Side-chain replacements in a nanobody modelled against egg-white cystatin

The target was egg-white cystatin from Sauria: EEGEGKLPGFPRPMNPNDPGVRRAARFGVYRYNNSSNDIFLFKESRITKAMVQVVRGLKYMLNVEIGRTVCDKRGHSNLDSCDFQKKKKLCYFEVWTIPWLQRVQVLLALCH

The starting binder was a nanobody, numbered here sequentially along its chain: EVQLVESGGGLVQAGGSLRLSCVASGIPLSTEVVAWYRQPPGNERDWVATIFFDSTFYADSVKGRFTVSRDNAKNTLYLQMNSLEPEDTATYYCWDYNNDIWGQGTLVTVSS

The two are predicted to dock like this:
């Protein structure tokens, strides 16, 4: 059994530039790309709000702008090196992670 | 530069106690997800305990015997180890998830 948490903590704001926040946003982006019908990969362009809540792990609640890139989904591309096109989407991601057990689950990815 | 330095390891008899310290420099630990790991001789590194704000998490093998805590004023993570067993023999490492930084480790040897 993994570690034992207590009662859920209150949601707390996090710096959008925090490396953990950025890693969580990228998982949301991977989820979006895996379910999208677009032929191009999207990438996070700006994290506008980040909250974290302790729930037997860390639940990140993120407002993220994602942008279509020039990289084809079928290519062998490093997403970090993909330049942006003009199309953008506003997304809300909930990403639950237990970093010390190397577990991650995207609970919600709503983009419009 | 972010650094983590562990100390407090040593030789102890089974049933004894030790307190490990991990001093951070270059970042405040107060907003970080910080954890202790251990690597028994000849084995893989195993997760021990994690602290994030007021929440603590423990591996089943140490629950009830080990306590993780943090002193924000001293920027120091602690691991209080009680009722030590020979199986607790390992090099103990502290880890900062947000920055993905490890300390060099401190050796704990528990003799029977």
């Amino acid at each position: 059994e993994e570690g034992e948490g207590k009662l859920p903590g209150f949601p707390r704001p996090m710096n959008p530039n925090d490396p953990g926040v950025r890693r969580a946003a990228r998982f949301g982006v991977y989820r979006y790309n895996n379910s999208s019908n677009d032929i191009f990969l999207f990438k996070e362009s700006r994290i506008t709000k980040a909250m974290v809540q302790v729930v037997r792990g860390l639940k990140y609640m993120l407002n993220v702008e994602i942008g279509r890139t020039v990289c084809d989904k079928r290519g062998h591309s490093n997403l970090d090196s993909c330049d942006f096109q003009k199309k953008k989407k506003l997304c809300y991601f909930e990403v639950w992670t237990i970093p010390w057990l190397q577990r991650v689950q995207v609970l919600l990815a709503l983009c419009h | 530069e972010v650094q983590l330095v562990e100390s407090g390891g040593g030789l102890v008899q089974a049933g004894g106690s030790l307190r490990l310290s991990c001093v951070a420099s270059g970042i405040p630990l107060s907003t970080e997800v910080v954890a202790w790991y251990r690597q028994p001789p000849g084995n893989e590194r195993d997760w021990v305990a994690t602290i994030f704000f007021d929440s603590t998490f423990y591996a089943d093998s140490v629950k009830g015997r080990f306590t993780v805590s943090r002193d924000n004023a001293k920027n120091t993570l602690y691991l209080q180890m009680n009722s030590l067993e020979p199986e607790d023999t390992a090099t103990y490492y502290c880890w900062d998830y947000n920055n993905d930084i490890w300390g060099q480790g401190t050796l704990v040897t528990v003799s029977s």

The site combined an exposed tryptophan, Trp100, and its neighbour Pro99 with a hydrophobic strand surface of Val52, Val54 and Leu58, bordered by the charged Arg12, Asp18 and Arg23. All structures and changes in binding were computed, and none was measured. Each design was built on, and compared with, the best so far, termed the incumbent.

Binding after V33P/S55D was predicted to be much weaker. Binder Val33 in CDR1 had rested against target Trp100, and Ser55 in CDR2 against target Val54. No reliable pose emerged, and neither replacement could be blamed individually.

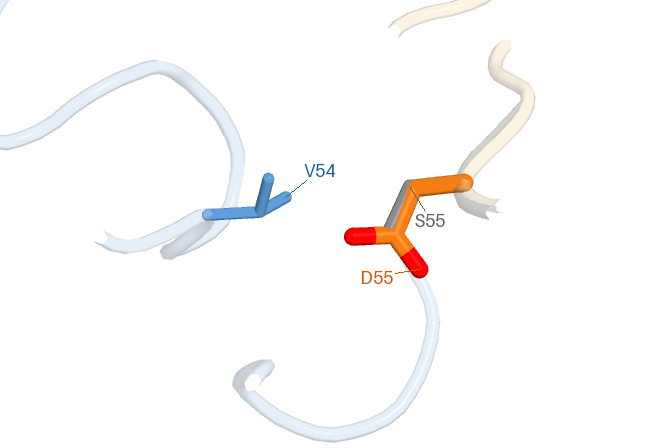
S55D laid onto the earlier pose near target Val54, with the old side chain gray, the new one orange and target residues blue. These views use one predicted model apiece and draw its polar contacts as dashes; the description keeps to bonds found in a majority of the models.

The complex bearing T50I/F57D was computed to be far looser than the incumbent's. Both CDR2 residues had touched target Trp100, and Phe57 also Val54 and Arg56. The binder settled elsewhere, around target Tyr92, Leu108 and Leu110, perhaps because a charged aspartate could not replace a ring on the hydrophobic surface.

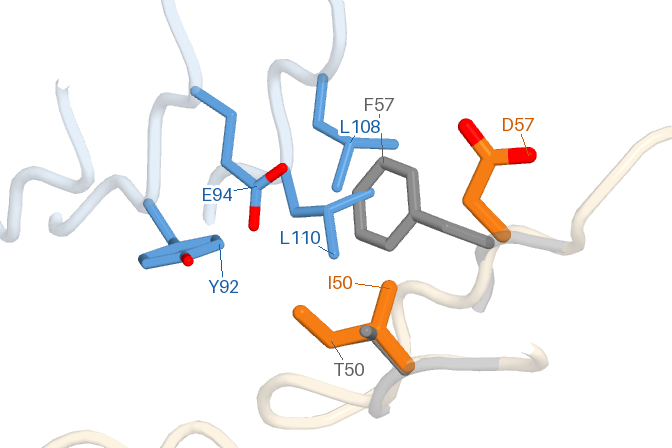
T50I/F57D near target Tyr92, Leu108 and Leu110, with the old binder laid onto the new pose.

Following S55K, predicted binding was severely impaired. The lysine kept serine's contact with target Val54 and added a hydrogen bond to the Leu7 backbone, while binder Val33 reached target Leu58. These gains did not explain the loss, although a positive charge may have been unwelcome on an arginine-bearing surface.

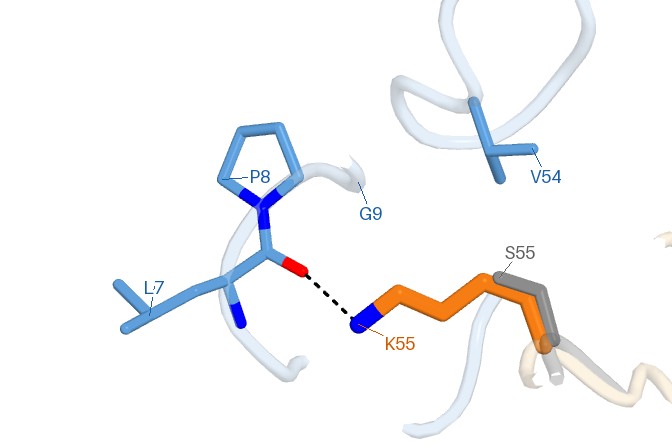
S55K beside target Leu7, Pro8, Gly9 and Val54.

With T31I/T50I included, the binder was expected to fall far short of the incumbent. Thr31 in CDR1 had only grazed target Met14, whereas Thr50 lay against Trp100. No dependable pose remained; both designs containing Ile50 had now fared poorly, though neither isolated it.

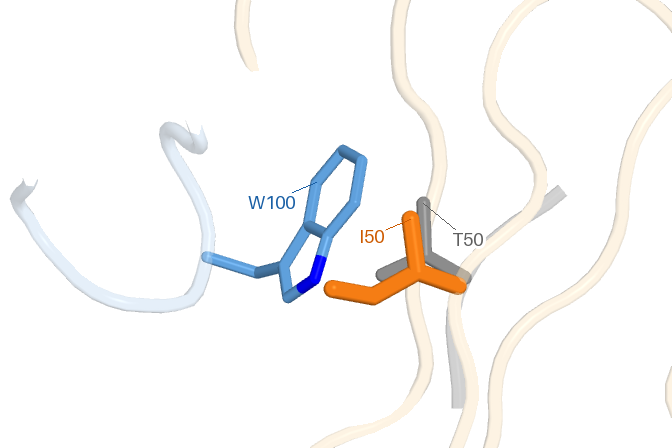
T50I laid onto the earlier pose beside target Trp100.

Bearing P28T/F53L/N99S, the binder held the target with about the same predicted strength, and the incumbent stayed. Position 28 made no lasting contact either way, and position 99 lost only a glancing touch on target Pro19. Leu53 in CDR2 leaned on target Arg12 as phenylalanine had, suggesting that either hydrophobic group could cover the arginine's aliphatic stem.

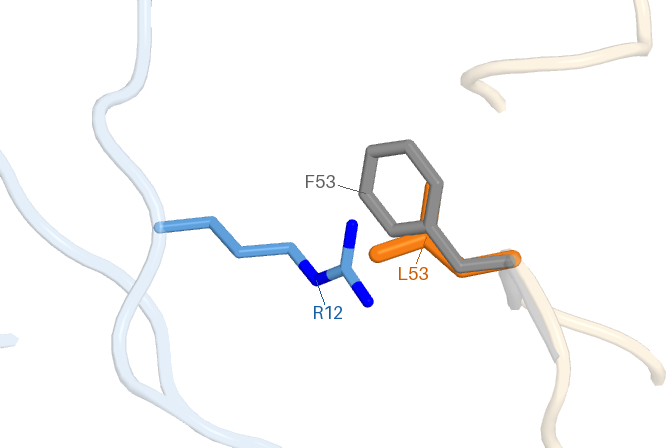
F53L beside target Arg12.

Modelled binding after T31Y/F53D/N98L was much weaker. Tyr31 found no stable partner, and Asp53 exchanged packing for a salt bridge with target Arg12. In CDR3, Leu98 met target Pro19 but lacked asparagine's hydrogen bonds to Asp18 and Arg23, a loss that may have outweighed the new ion pair.

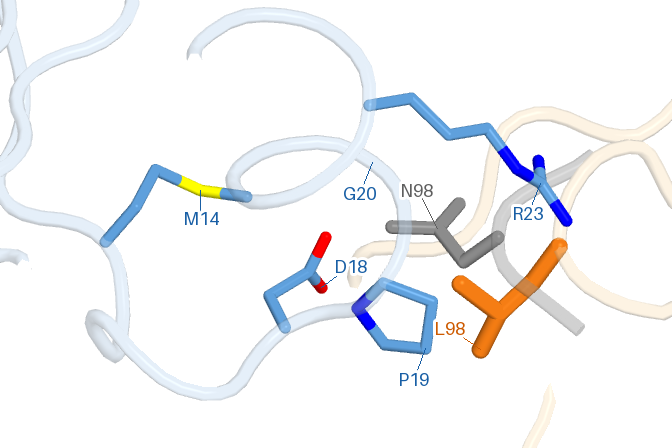
N98L among target Met14, Asp18, Pro19, Gly20 and Arg23.

The complex bearing S55D/N98S was predicted to be tighter, and this design became the incumbent. Asp55 still touched target Val54, while the smaller Ser98 preserved both the hydrogen bond to Asp18 and the main-chain bond to Arg23. The unchanged contacts did not account for the gain, though an acid may have suited this basic region better than lysine had.

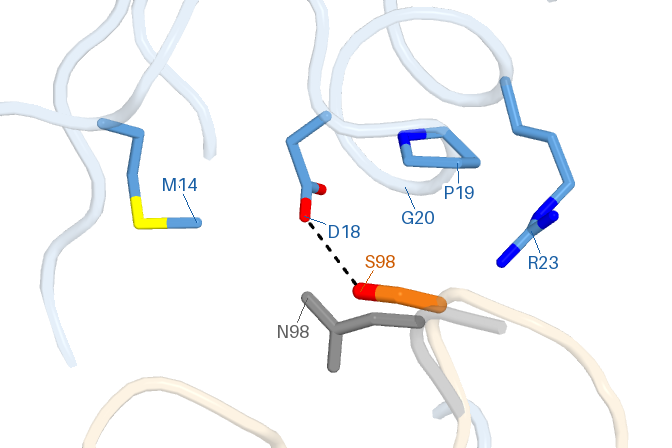
N98S among target Met14, Asp18, Pro19, Gly20 and Arg23.

Following F52L, computed binding fell sharply. The CDR2 phenylalanine had spanned target Val52, Val54 and Leu58, but leucine reached only the latter two. Although binder Val33 gained Leu58, the smaller side chain probably left the patch underfilled in this arrangement.

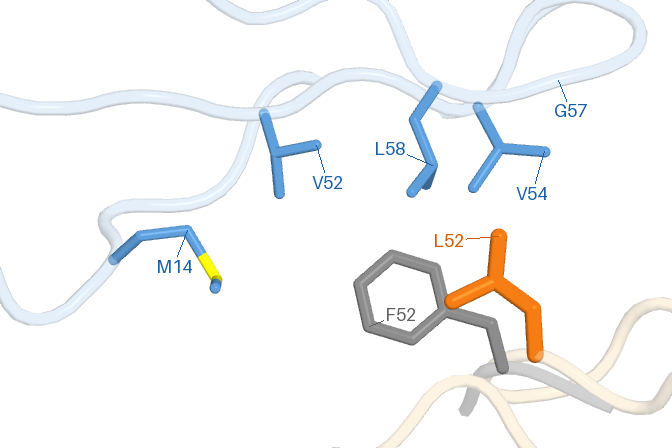
F52L near target Met14, Val52, Val54 and Leu58.

With V33P alone, the binder was expected to trail the incumbent badly. Valine had touched target Trp100, and proline yielded no credible pose. Its ring restricts the backbone, which may not have suited the way CDR1 then met the target.

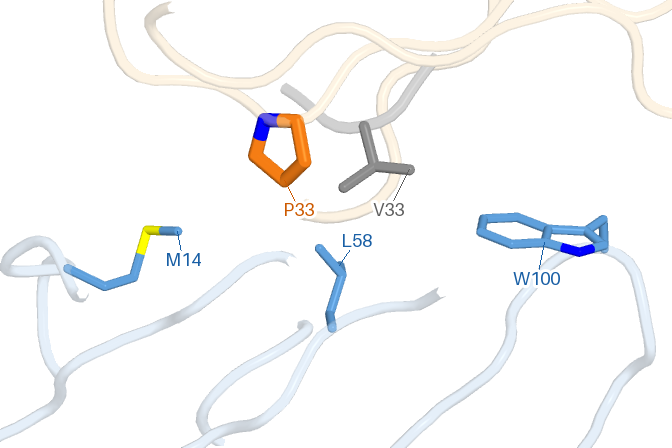
V33P near target Met14, Leu58 and Trp100.

Bearing E32D/F52L/W95Y, the binder was predicted to bind more strongly, and it became the incumbent. Asp32, like glutamate, remained near the like-charged target Asp18, but the pose shifted. Leu52 now contacted target Arg12, Val52 and Val54, and Tyr95 in CDR3 kept Pro99 while releasing Trp100. Binder Val33 moved from Trp100 to Leu58, and Tyr37 lost its hydrogen bond to the Trp100 backbone. In the framework, Trp47 left Trp100 and met target Leu7, and Asp46 formed a salt bridge with Arg56. Leucine, costly alone, apparently suited this new seating.

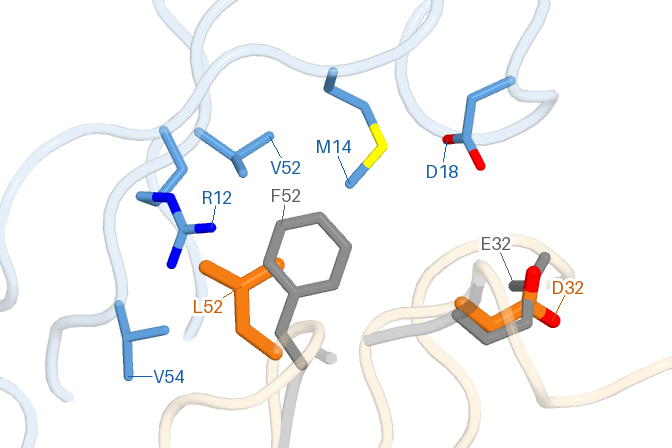
E32D/F52L near target Arg12, Asp18, Val52 and Val54, with the old binder laid onto the new pose.

Binding after F57G was computed to be far weaker, with no trustworthy pose. Binder Phe57 had covered target Leu7, Gly9 and Val54. Glycine offered no side chain and more flexibility, so the ring was probably an anchor between the target's amino-terminal loop and its strand.

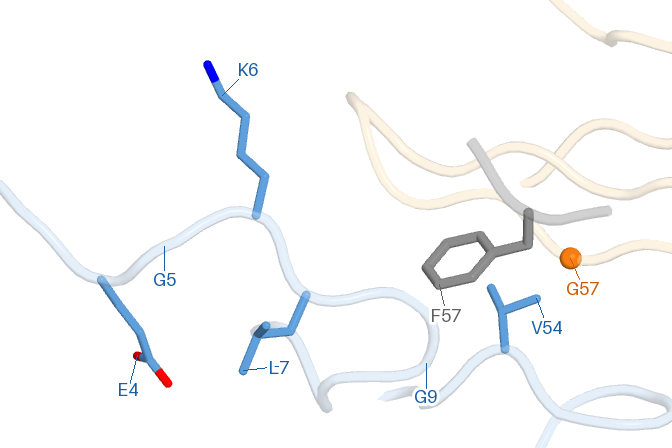
F57G among target Gly5, Leu7, Gly9 and Val54.

The complex bearing L52W/Y97S was predicted to be much looser and could not be placed with confidence. Tryptophan may have crowded the space by target Arg12, Val52 and Val54. Equally, serine removed the CDR3 ring that had lain on target Gly57, Leu58 and Pro99.

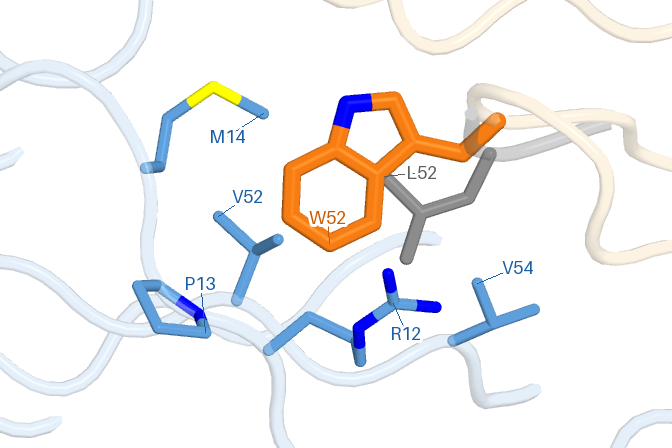
L52W laid onto the earlier pose near target Arg12, Val52 and Val54.

Following V33F/F53S/Y95F, modelled binding was greatly impaired and the pose uncertain. The replacements added bulk against target Leu58, stripped cover from Arg12 and Met14, and removed a hydroxyl from the ring touching Pro99. Their effects could not be separated.

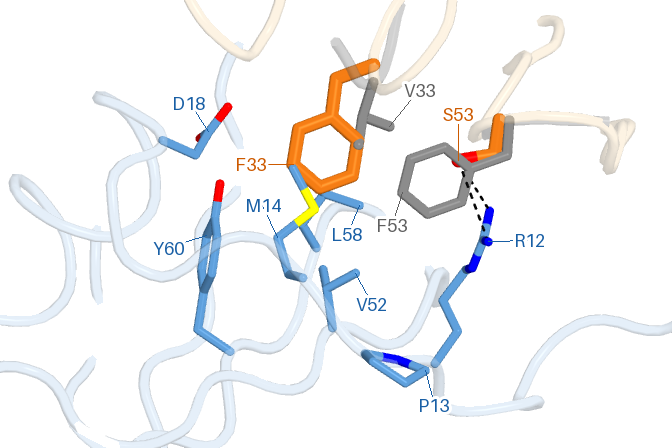
V33F/F53S near target Arg12, Met14, Leu58 and Tyr60.

With Y95W/D100W included, the binder was expected to underperform the incumbent by a wide margin. The tryptophan at binder position 100 lay against target Arg23, which aspartate had only brushed. Trp95 regained target Trp100, as did binder Val33, Tyr37 and Trp47, while the newer contacts with Leu58, Arg56 and Leu7 disappeared. This reversal suggested that ring size at position 95 influenced the pose.

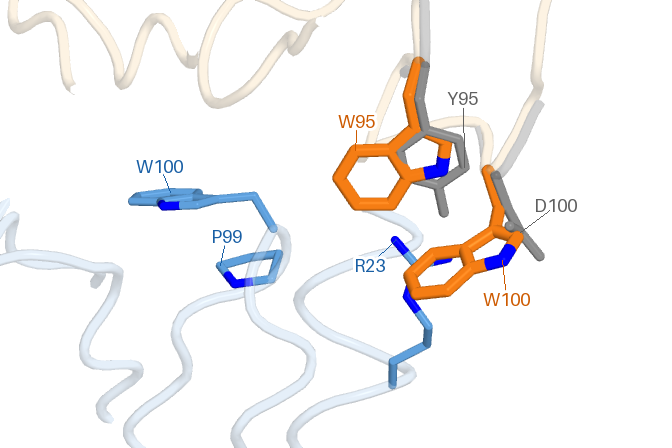
Y95W/D100W near target Arg23, Pro99 and Trp100, with the old binder laid onto the new pose.

Bearing L52T/N99S, the binder had much lower predicted affinity and no well-defined pose. Binder Asn99 had merely skimmed target Pro19 and Arg23, and serine there had appeared in an earlier neutral design. The likelier cause was threonine, shorter and more polar than leucine, facing target Val52 and Val54.

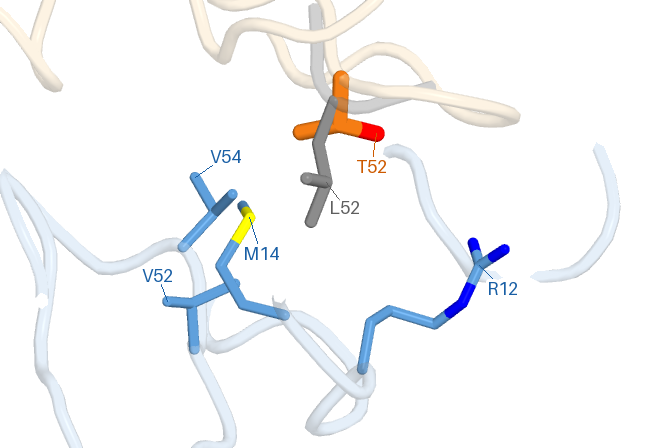
L52T laid onto the earlier pose near target Arg12, Met14, Val52 and Val54.

Binding after V33P, now in the shifted pose, was predicted to be stronger, and the replacement was kept. Proline retained valine's contact with target Leu58 and added Met14. The compact ring that had been costly when position 33 faced Trp100 seemed to fit these new neighbours.

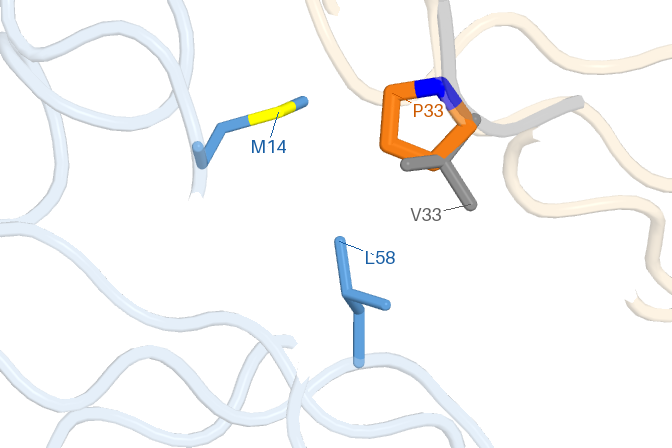
V33P beside target Met14 and Leu58.

The best design overall carried E32D/V33P/F52L/S55D/W95Y/N98S and was predicted to bind far better than the starting nanobody, with a confidently modelled interface: EVQLVESGGGLVQAGGSLRLSCVASGIPLSTDPVAWYRQPPGNERDWVATILFDDTFYADSVKGRFTVSRDNAKNTLYLQMNSLEPEDTATYYCYDYSNDIWGQGTLVTVSS

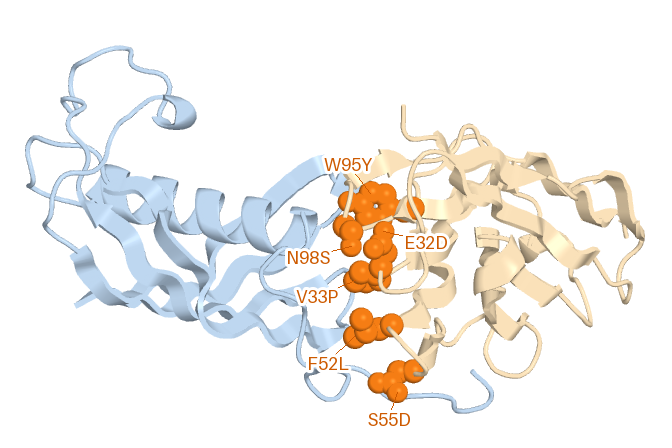
The whole final complex, with the target pale blue, the binder pale orange and side chains differing from the start as orange spheres.

Taken together, the predictions favored fitted hydrophobic cover of the target's strand surface: binder Phe57 over Leu7 and Val54, Leu52 over Val52 and Val54, and Pro33 against Met14 and Leu58. They also favored tyrosines at binder positions 95 and 97 around target Pro99, and a hydrophobic residue at 53 against Arg12. At the rim, they favored a small hydrogen-bonding residue at 98 for target Asp18, and binder acids facing arginines, with Asp46 paired to Arg56 and both Asp54 and Asp55 to Arg12.

The predictions disfavored lysine at binder position 55 and loss of the ring at 57 and, less certainly because other replacements accompanied them, isoleucine at 50, threonine or tryptophan at 52, and leucine at 98. Leu52 and Pro33 were favored only in the shifted pose, so neither should be expected to help in isolation.